# Mutations in a minibinder against a Ceratobasidiaceae methyltransferase

The target was a methyltransferase type 11 domain-containing protein from Ceratobasidiaceae, possibly one domain of it.

Target sequence: MTTRAWDEETESEVWIVEPELLNKDPSLDSAYSSDSEATINSMETIQSTDVIDFFRVSHGRAFPIYDGLPMALPADQGEIHRLKIQHAAVKKVVGDSLDSLIEAHLAPGSDGRRKQVLDIRTQCGLWADEIAVKYPNADIKSIDVAPTVAHHPRHNLHHEVYDIHAGILEPTEAFDIVHARHSVNMIKDWTSLLHEIHRVLRPGGLLIFGELDPRLTLPGEREPALNGAARHSARFFEAYRSTLAKGGVLVEASSQIDDWLRPDSGLWSTGTPSGFHQTVHRVWELPLNGLWHPDPEIQEIGILMAMNFCKFIASAQPLFLSHEISEPDYDWWAEEMKREIRDPENSVVIRYHSVTALKL

Starting minibinder sequence: MKYTFDEALKILLEIKNKLKAEDKELLDQVLDYLYDLGEDDSLDINPEIKDGKVVSFRLIFRSKDGVKTFEKKFK

Computed backbone of the complex, before any changes:
Amino acid sequence: MTTRAWDEETESEVWIVEPELLNKDPSLDSAYSSDSEATINSMETIQSTDVIDFFRVSHGRAFPIYDGLPMALPADQGEIHRLKIQHAAVKKVVGDSLDSLIEAHLAPGSDGRRKQVLDIRTQCGLWADEIAVKYPNADIKSIDVAPTVAHHPRHNLHHEVYDIHAGILEPTEAFDIVHARHSVNMIKDWTSLLHEIHRVLRPGGLLIFGELDPRLTLPGEREPALNGAARHSARFFEAYRSTLAKGGVLVEASSQIDDWLRPDSGLWSTGTPSGFHQTVHRVWELPLNGLWHPDPEIQEIGILMAMNFCKFIASAQPLFLSHEISEPDYDWWAEEMKREIRDPENSVVIRYHSVTALKL
Amino acid sequence: MKYTFDEALKILLEIKNKLKAEDKELLDQVLDYLYDLGEDDSLDINPEIKDGKVVSFRLIFRSKDGVKTFEKKFK
């Protein structure tokens, strides 16, 4: 009943669209949305059909409607659930490593101005929500290409949905922080995106970038573990990367973005753009299952990563089926990978890249 | 008894770490259900704790397909 929410066939009549998704119009700015909320009846005209207009269905999963986006992963509730698990795993690994930097940029200024945060992409909504709770005197705007969250209204958190390929619909020099996480699979034109991020950041503003690089290696190694105990899972990720690349995704972006941000890269050589400075690139290794590791904290991360991976297999299916992998072959592959993830001798890891930089 | 997500994770790990080689079949099934747990599913964790140690447990997985219970008393 849950896997075919927007299928036009039988299960498409299951109208389980959370009411909170119906109360957001991300094409409008926050001030205009506030005016719309003054007329509660106008919010009631935003019905399940309005939410459906943001999605297209492929192989029983819902994807963002905008046809210029690469087909990668769904934007439905099943994928949002997976992203919540992934958020929890990444949070345990990175801990408070960015807390002092974020606090320094969100501390109240001497001019009394409220600090501004742009979050690209909303996805499961947890990062933006946690920032809004922790920094009640900052304003957070979280944008995505589909309405992905049921959310409790917060006075300092606003969600918008639009096609970000046309640019970020925000003023020049408006934000103290821009956060972008887990976005590589939907970006074709990094130059345009980084130029827009640079434009909307205030001078000295902070860029935070985060991404799981979809490649399984042994700990400390860079080569994919194609011939070991996790060979089916490792080959699956290599096929995922190859398939994304066919759709125009730059799968190496997580390892290259710190070079692109530097002022002397080719991205910033025209006019007066200056790029970024004080770039910090950190990499953490997350276990795929953690069953082999003696540290209980690594084992906790491993449970979450194993749950995440099993759901990732389901979320990636439409991408593979759309690229001529048969459903029986995919089902066989999925079963092999699930067997590998239960194996306590399977010690592969996946890298999380964290990149921070300041606007020049 | 209701647990936060973090408390549940720690209890599940304590249970896993007390299972031994003879419990492999049980562990494999528990992991299978845990990893397949969906958004609309639920897991009830009922540990029995003595002197700060888990001495037995019951895990109850509920889904659209029904209810599955796993339990063990440690020696």

All structures and effects on binding below are estimates from structure prediction, and none was measured.

## Tyrosine in place of Lys10 and isoleucine in place of Glu39

With tyrosine in place of the binder's Lys10 and isoleucine in place of its Glu39, the design ranked far lower than the start, which remained the running best. Lys10, in helix 1, had formed a salt bridge with target Glu300, and Glu39, in a loop, had rested against target His81. The variant could not be placed reliably on the target. Losing the charge pair may have contributed, but the two mutations were not tested separately.

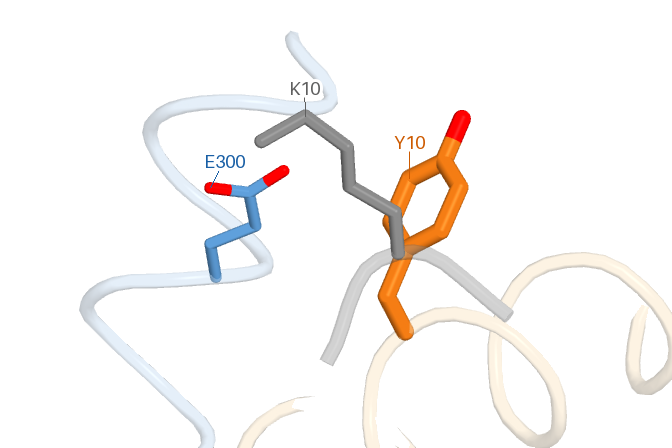
Tyrosine in place of Lys10 near target Glu300, with the old side chain gray, the new one orange and target residues blue. Dashes in these pictures mark polar contacts in a single prediction; the text follows the consensus of the predictions, so the two can differ.

## Leucine in place of Phe5

Leucine in place of Phe5, in helix 1, ranked higher and became the running best. Both side chains packed against target Leu304, although the binder changed position. The smaller aliphatic group may have fitted this hydrophobic surface more easily than the ring.

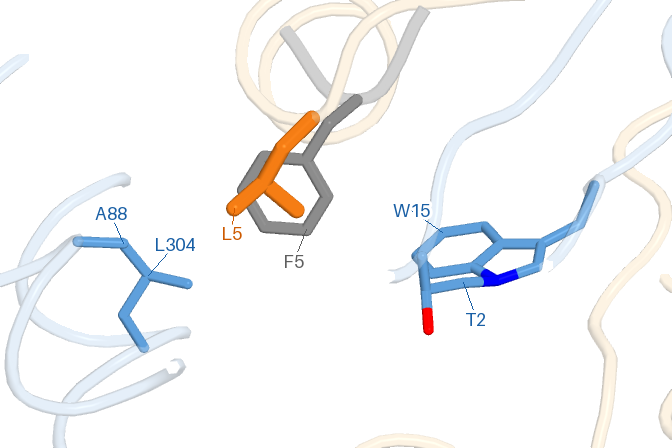
Leucine in place of Phe5, superimposed, with target Thr2, Trp15, Ala88 and Leu304.

## Tyrosine in place of Leu9

The design with tyrosine in place of Leu9 was far inferior by the score and was dropped. This helix 1 leucine had lain against target Glu300, Ile303 and Leu304, whereas tyrosine missed Leu304. The binder moved, also separating its Leu5 from target Leu304 and its Lys10 from target Glu300. The bulky ring probably displaced the helix.

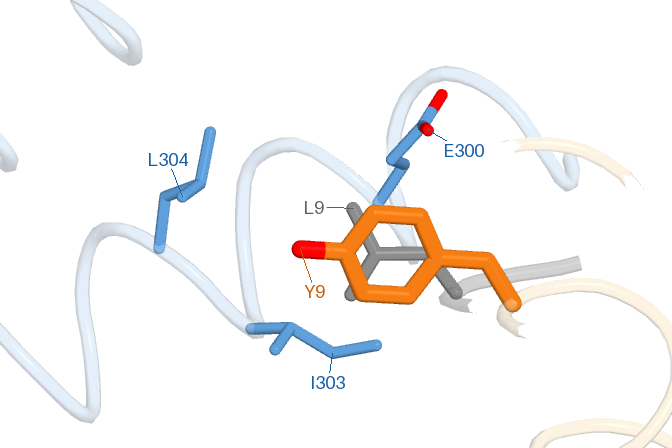
Tyrosine in place of Leu9, with target Glu300, Ile303 and Leu304.

## Threonine in place of Ser42

Threonine in place of Ser42, in strand 1, left the ranking about level and was not kept. Serine had only grazed target Trp15, and threonine made no lasting contact in the shifted complex, suggesting a peripheral position.

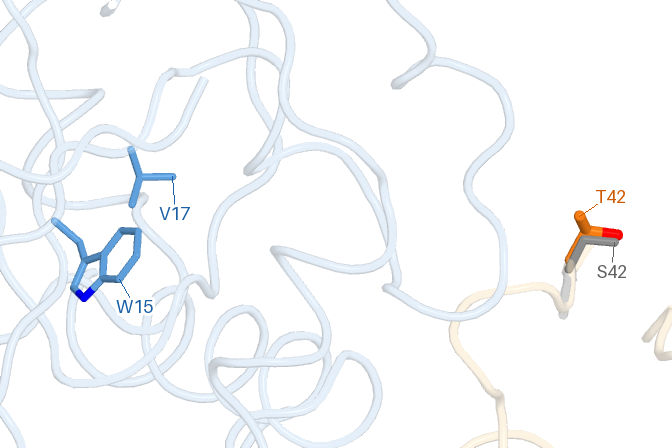
Threonine in place of Ser42, with target Trp15 and Val17.

## Alanine in place of Lys2 and phenylalanine in place of Leu43

Alanine in place of Lys2, together with phenylalanine in place of Leu43, ranked lower and was discarded. Position 2, in a loop, had no regular target contact before or after, and position 43, in strand 1, lost a faint one with target Trp15. As the binder moved, its Leu34 met target Met307 and its Leu9 left target Glu300. These changes did not clearly explain the decline or implicate either mutation.

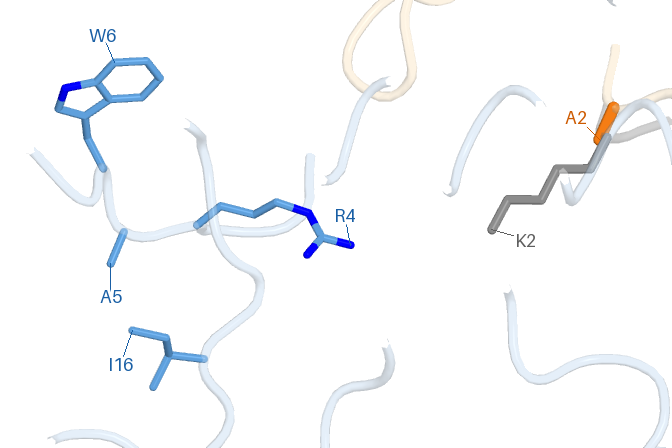
Alanine in place of Lys2, with target Arg4, Ala5, Trp6 and Ile16.

## Glutamate in place of Leu12

Glutamate in place of Leu12 ranked far below the running best and was set aside. The leucine, in helix 1, had made no persistent target contact, yet the variant had no dependable predicted binding mode. It may have supported the binder's own hydrophobic core, where a charge would be costly.

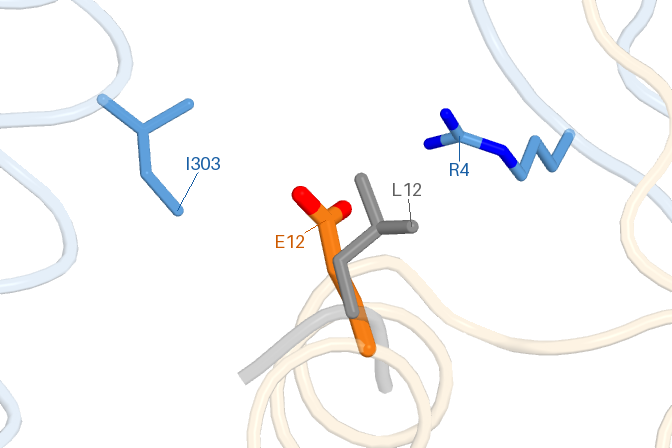
Glutamate in place of Leu12, superimposed, with target Arg4 and Ile303.

## Alanine in place of Leu13

Alanine in place of Leu13 was superior by the score and gave a new running best. From helix 1, leucine had pressed against target Gln299, Glu300 and Ile303, which alanine merely brushed. Binder Leu9 now reached target Lys92, binder Lys10 packed against target Glu300, and binder Lys16 formed a hydrogen bond to the backbone of target Leu291, although binder Leu5 left target Leu304. Removing bulk beside a partly polar patch apparently let neighboring residues settle better.

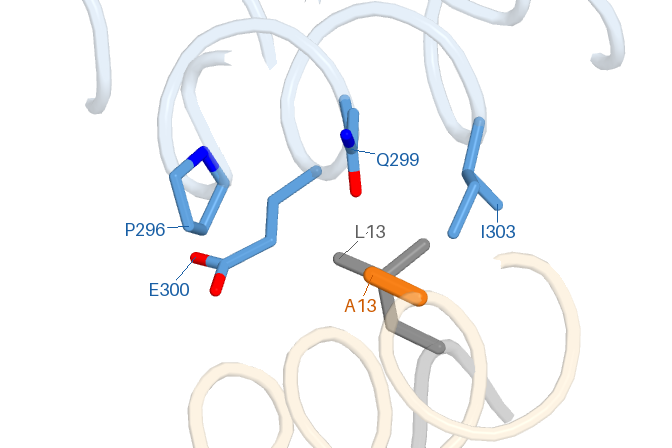
Alanine in place of Leu13, with target Pro296, Gln299, Glu300 and Ile303.

## Arginine in place of Leu9

With arginine in place of Leu9, the design ranked far lower and was not retained. Leucine had nestled among target Lys92, Glu300, Ile303 and Leu304, and with arginine the placement of the binder became uncertain. Like tyrosine, arginine is larger and more polar than leucine, so this helix 1 site appeared to prefer a compact hydrophobic group.

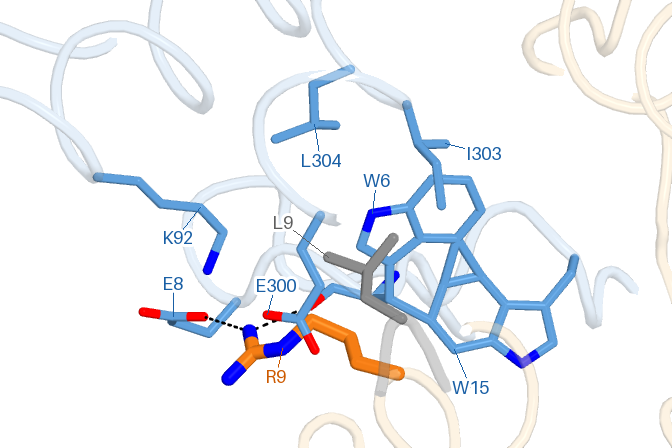
Arginine in place of Leu9, with target Trp6, Glu8, Trp15, Lys92, Glu300, Ile303 and Leu304.

## Phenylalanine in place of Leu31

Phenylalanine in place of Leu31, in helix 2, proved far inferior by the score, so leucine stayed. It had packed against target Leu291 and Arg342, whereas phenylalanine only skimmed target Ile303. The binder shifted, and its Tyr35 lost a backbone hydrogen bond to target Lys311. The rigid ring probably did not fit the space that leucine had filled.

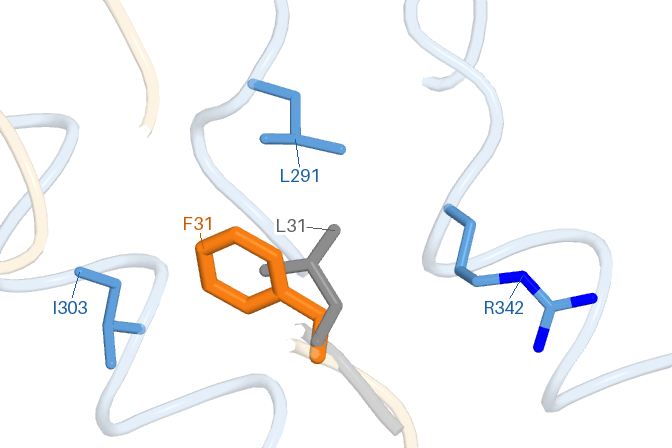
Phenylalanine in place of Leu31, with target Leu291, Ile303 and Arg342.

## Glutamate in place of Asp40

Glutamate in place of Asp40 ranked about the same and was not adopted. Neither acid at this loop position engaged the target consistently, which may explain why the extra length mattered little.

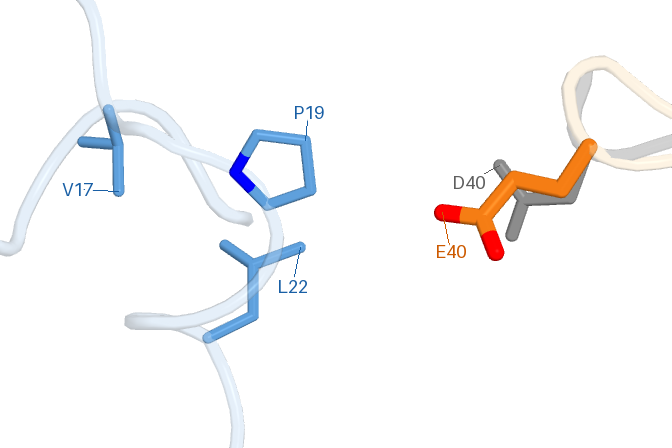
Glutamate in place of Asp40, with target Val17, Pro19 and Leu22.

## Histidine in place of Tyr35

The design carrying histidine in place of Tyr35 ranked much lower and was abandoned. Tyrosine, in helix 2, had covered target Ala306, Met307, Cys310 and Ile341 and made a backbone hydrogen bond to target Lys311. Histidine kept all of these except Ile341, while the binder moved and its Leu34 met target Met307. The smaller, more polar ring presumably filled this hydrophobic patch less well.

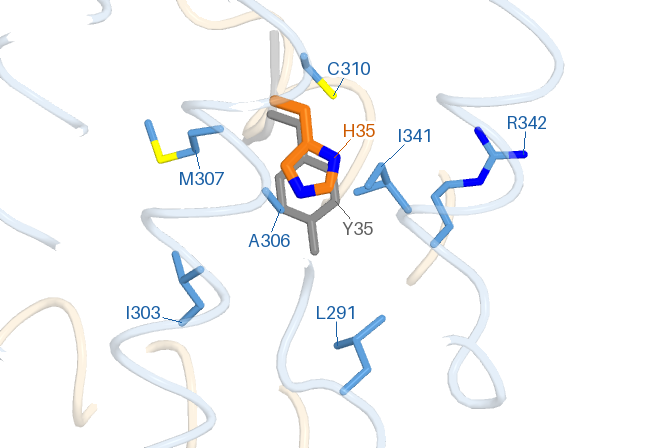
Histidine in place of Tyr35, with target Leu291, Ile303, Ala306, Met307, Cys310, Ile341 and Arg342.

## Threonine in place of Asp32 and glutamate in place of Asp36

Combining threonine in place of Asp32 with glutamate in place of Asp36, both in helix 2, ranked higher and became the running best. Position 32 traded packing and a salt bridge with target Arg342 for a hydrogen bond to it. Asp36 had scarcely reached target Lys311 and Lys338, whereas glutamate packed against target Cys310 and Lys338 and formed a salt bridge with the latter. Binder Leu34 gained contact with target Ile303, and binder Tyr35 gained target Arg342 but lost target Cys310 and its backbone bond to target Lys311. Glutamate's longer reach plausibly helped, though neither mutation was tested alone.

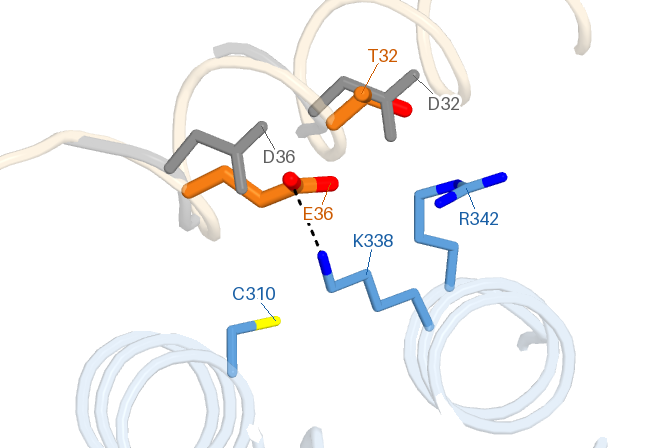
Threonine in place of Asp32 and glutamate in place of Asp36, with target Cys310, Lys338 and Arg342.

## Glutamine in place of Glu22

With glutamine in place of Glu22, the ranking hardly changed and the running best stood. This loop position had no stable target contact in either form. The binder shifted, and its Lys20 took over from its Lys16 in bonding to the backbone of target Leu291, while also touching target Pro344. Binder Lys16 replaced binder Leu34 against target Ile303, and these exchanges seemed to balance.

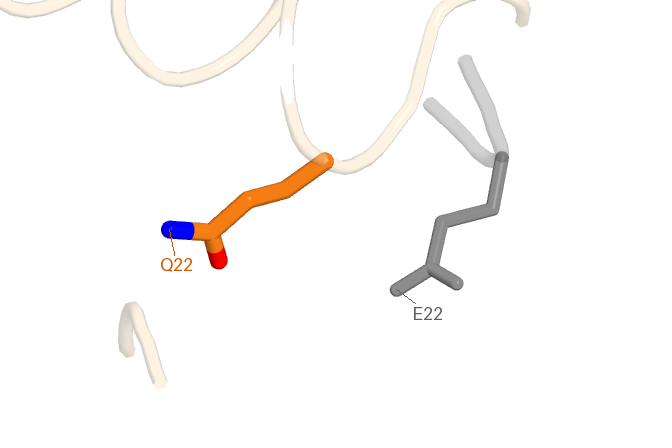
Glutamine in place of Glu22, superimposed, with no target residue close enough to be drawn.

## Glutamate in place of Lys53

Glutamate in place of Lys53, in strand 2, was comparable by the score and was not carried forward. The binder moved, but neither side chain engaged the target, probably leaving the charge reversal too remote to matter.

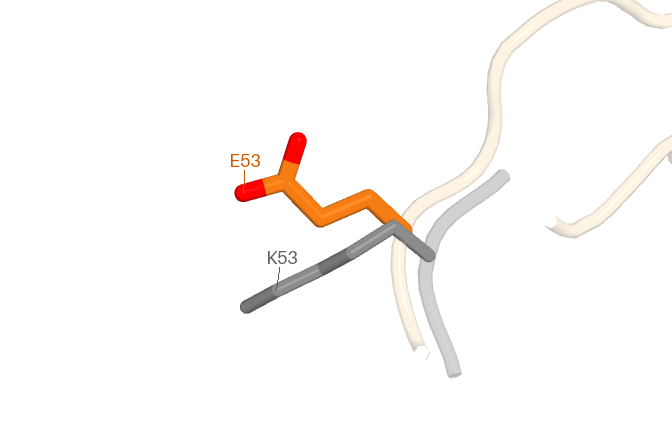
Glutamate in place of Lys53, with no target residue close enough to be drawn.

## Alanine in place of Leu34

Alanine in place of Leu34 ranked lower, and the running best was unchanged. The helix 2 leucine had leaned on target Ile303, whereas alanine made only glancing contact with target Met307 in a shifted complex. Shortening the side chain likely removed useful hydrophobic packing.

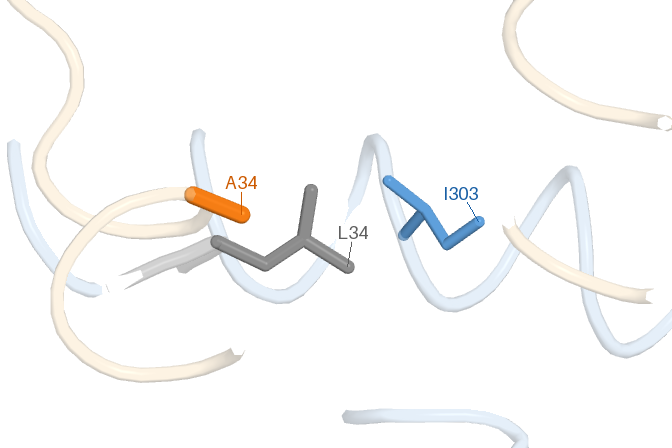
Alanine in place of Leu34, with target Ile303.

## Aspartate in place of Glu39 and glutamate in place of Asp41

Aspartate in place of Glu39, paired with glutamate in place of Asp41, ranked about level and was not kept. Of these loop positions, 41 had no sustained target contact either way. Asp39 preserved the packing against target His81, adding a hydrogen bond to it and a salt bridge with target Lys311. The binder shifted, and its Lys16, Lys20 and Leu34 exchanged partners as they had with Gln22. The added polar contacts brought no evident net gain.

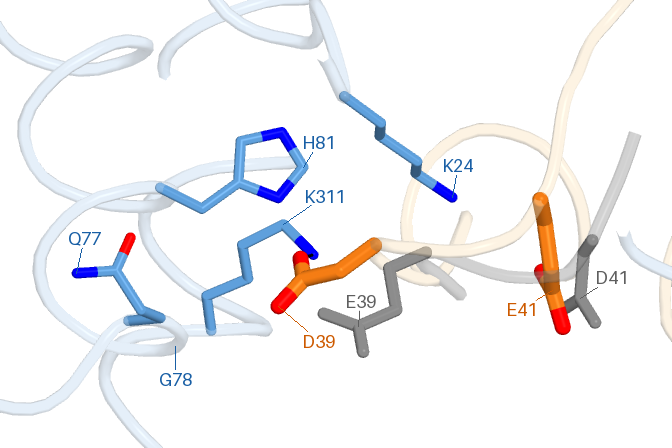
Aspartate in place of Glu39 and glutamate in place of Asp41, with target Lys24, Gln77, Gly78, His81 and Lys311.

## The overall best design

The best design carried leucine in place of Phe5, alanine in place of Leu13, threonine in place of Asp32 and glutamate in place of Asp36. It ranked far higher than the start, and its interface was predicted with confidence.

Final sequence: MKYTLDEALKILAEIKNKLKAEDKELLDQVLTYLYELGEDDSLDINPEIKDGKVVSFRLIFRSKDGVKTFEKKFK

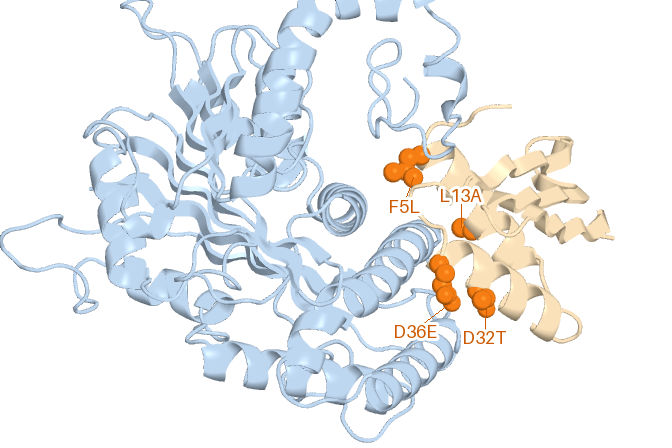
The final complex, with the target pale blue, the binder pale orange and side chains that differ from the start as orange spheres.

## What the predictions favored

The predictions favored aliphatic side chains along target Ile303 and Leu304, supplied by binder Leu5, Leu9 and Leu34, with a small residue at binder position 13. On helix 2, they favored Leu31 against target Leu291 and Arg342, and the large ring of Tyr35 against target Ala306, Ile341 and Arg342.

Polar contacts surrounded this core. Binder Asp6, Lys10, Asp28 and Glu36 formed salt bridges with target Lys92, Glu300, Arg342 and Lys338, respectively. Binder Lys16, Asn17, Thr32 and the backbone of Leu37 formed hydrogen bonds with the target's Leu291 backbone, Gln299, Arg342 and Lys311, and binder Glu39 rested on target His81. None of these polar residues was tested alone.

The predictions disfavored bulkier residues at binder positions 9 and 31, smaller ones at 34 and 35, and an acid at 12, while the mutations tried at 22, 40, 42 and 53 made little difference.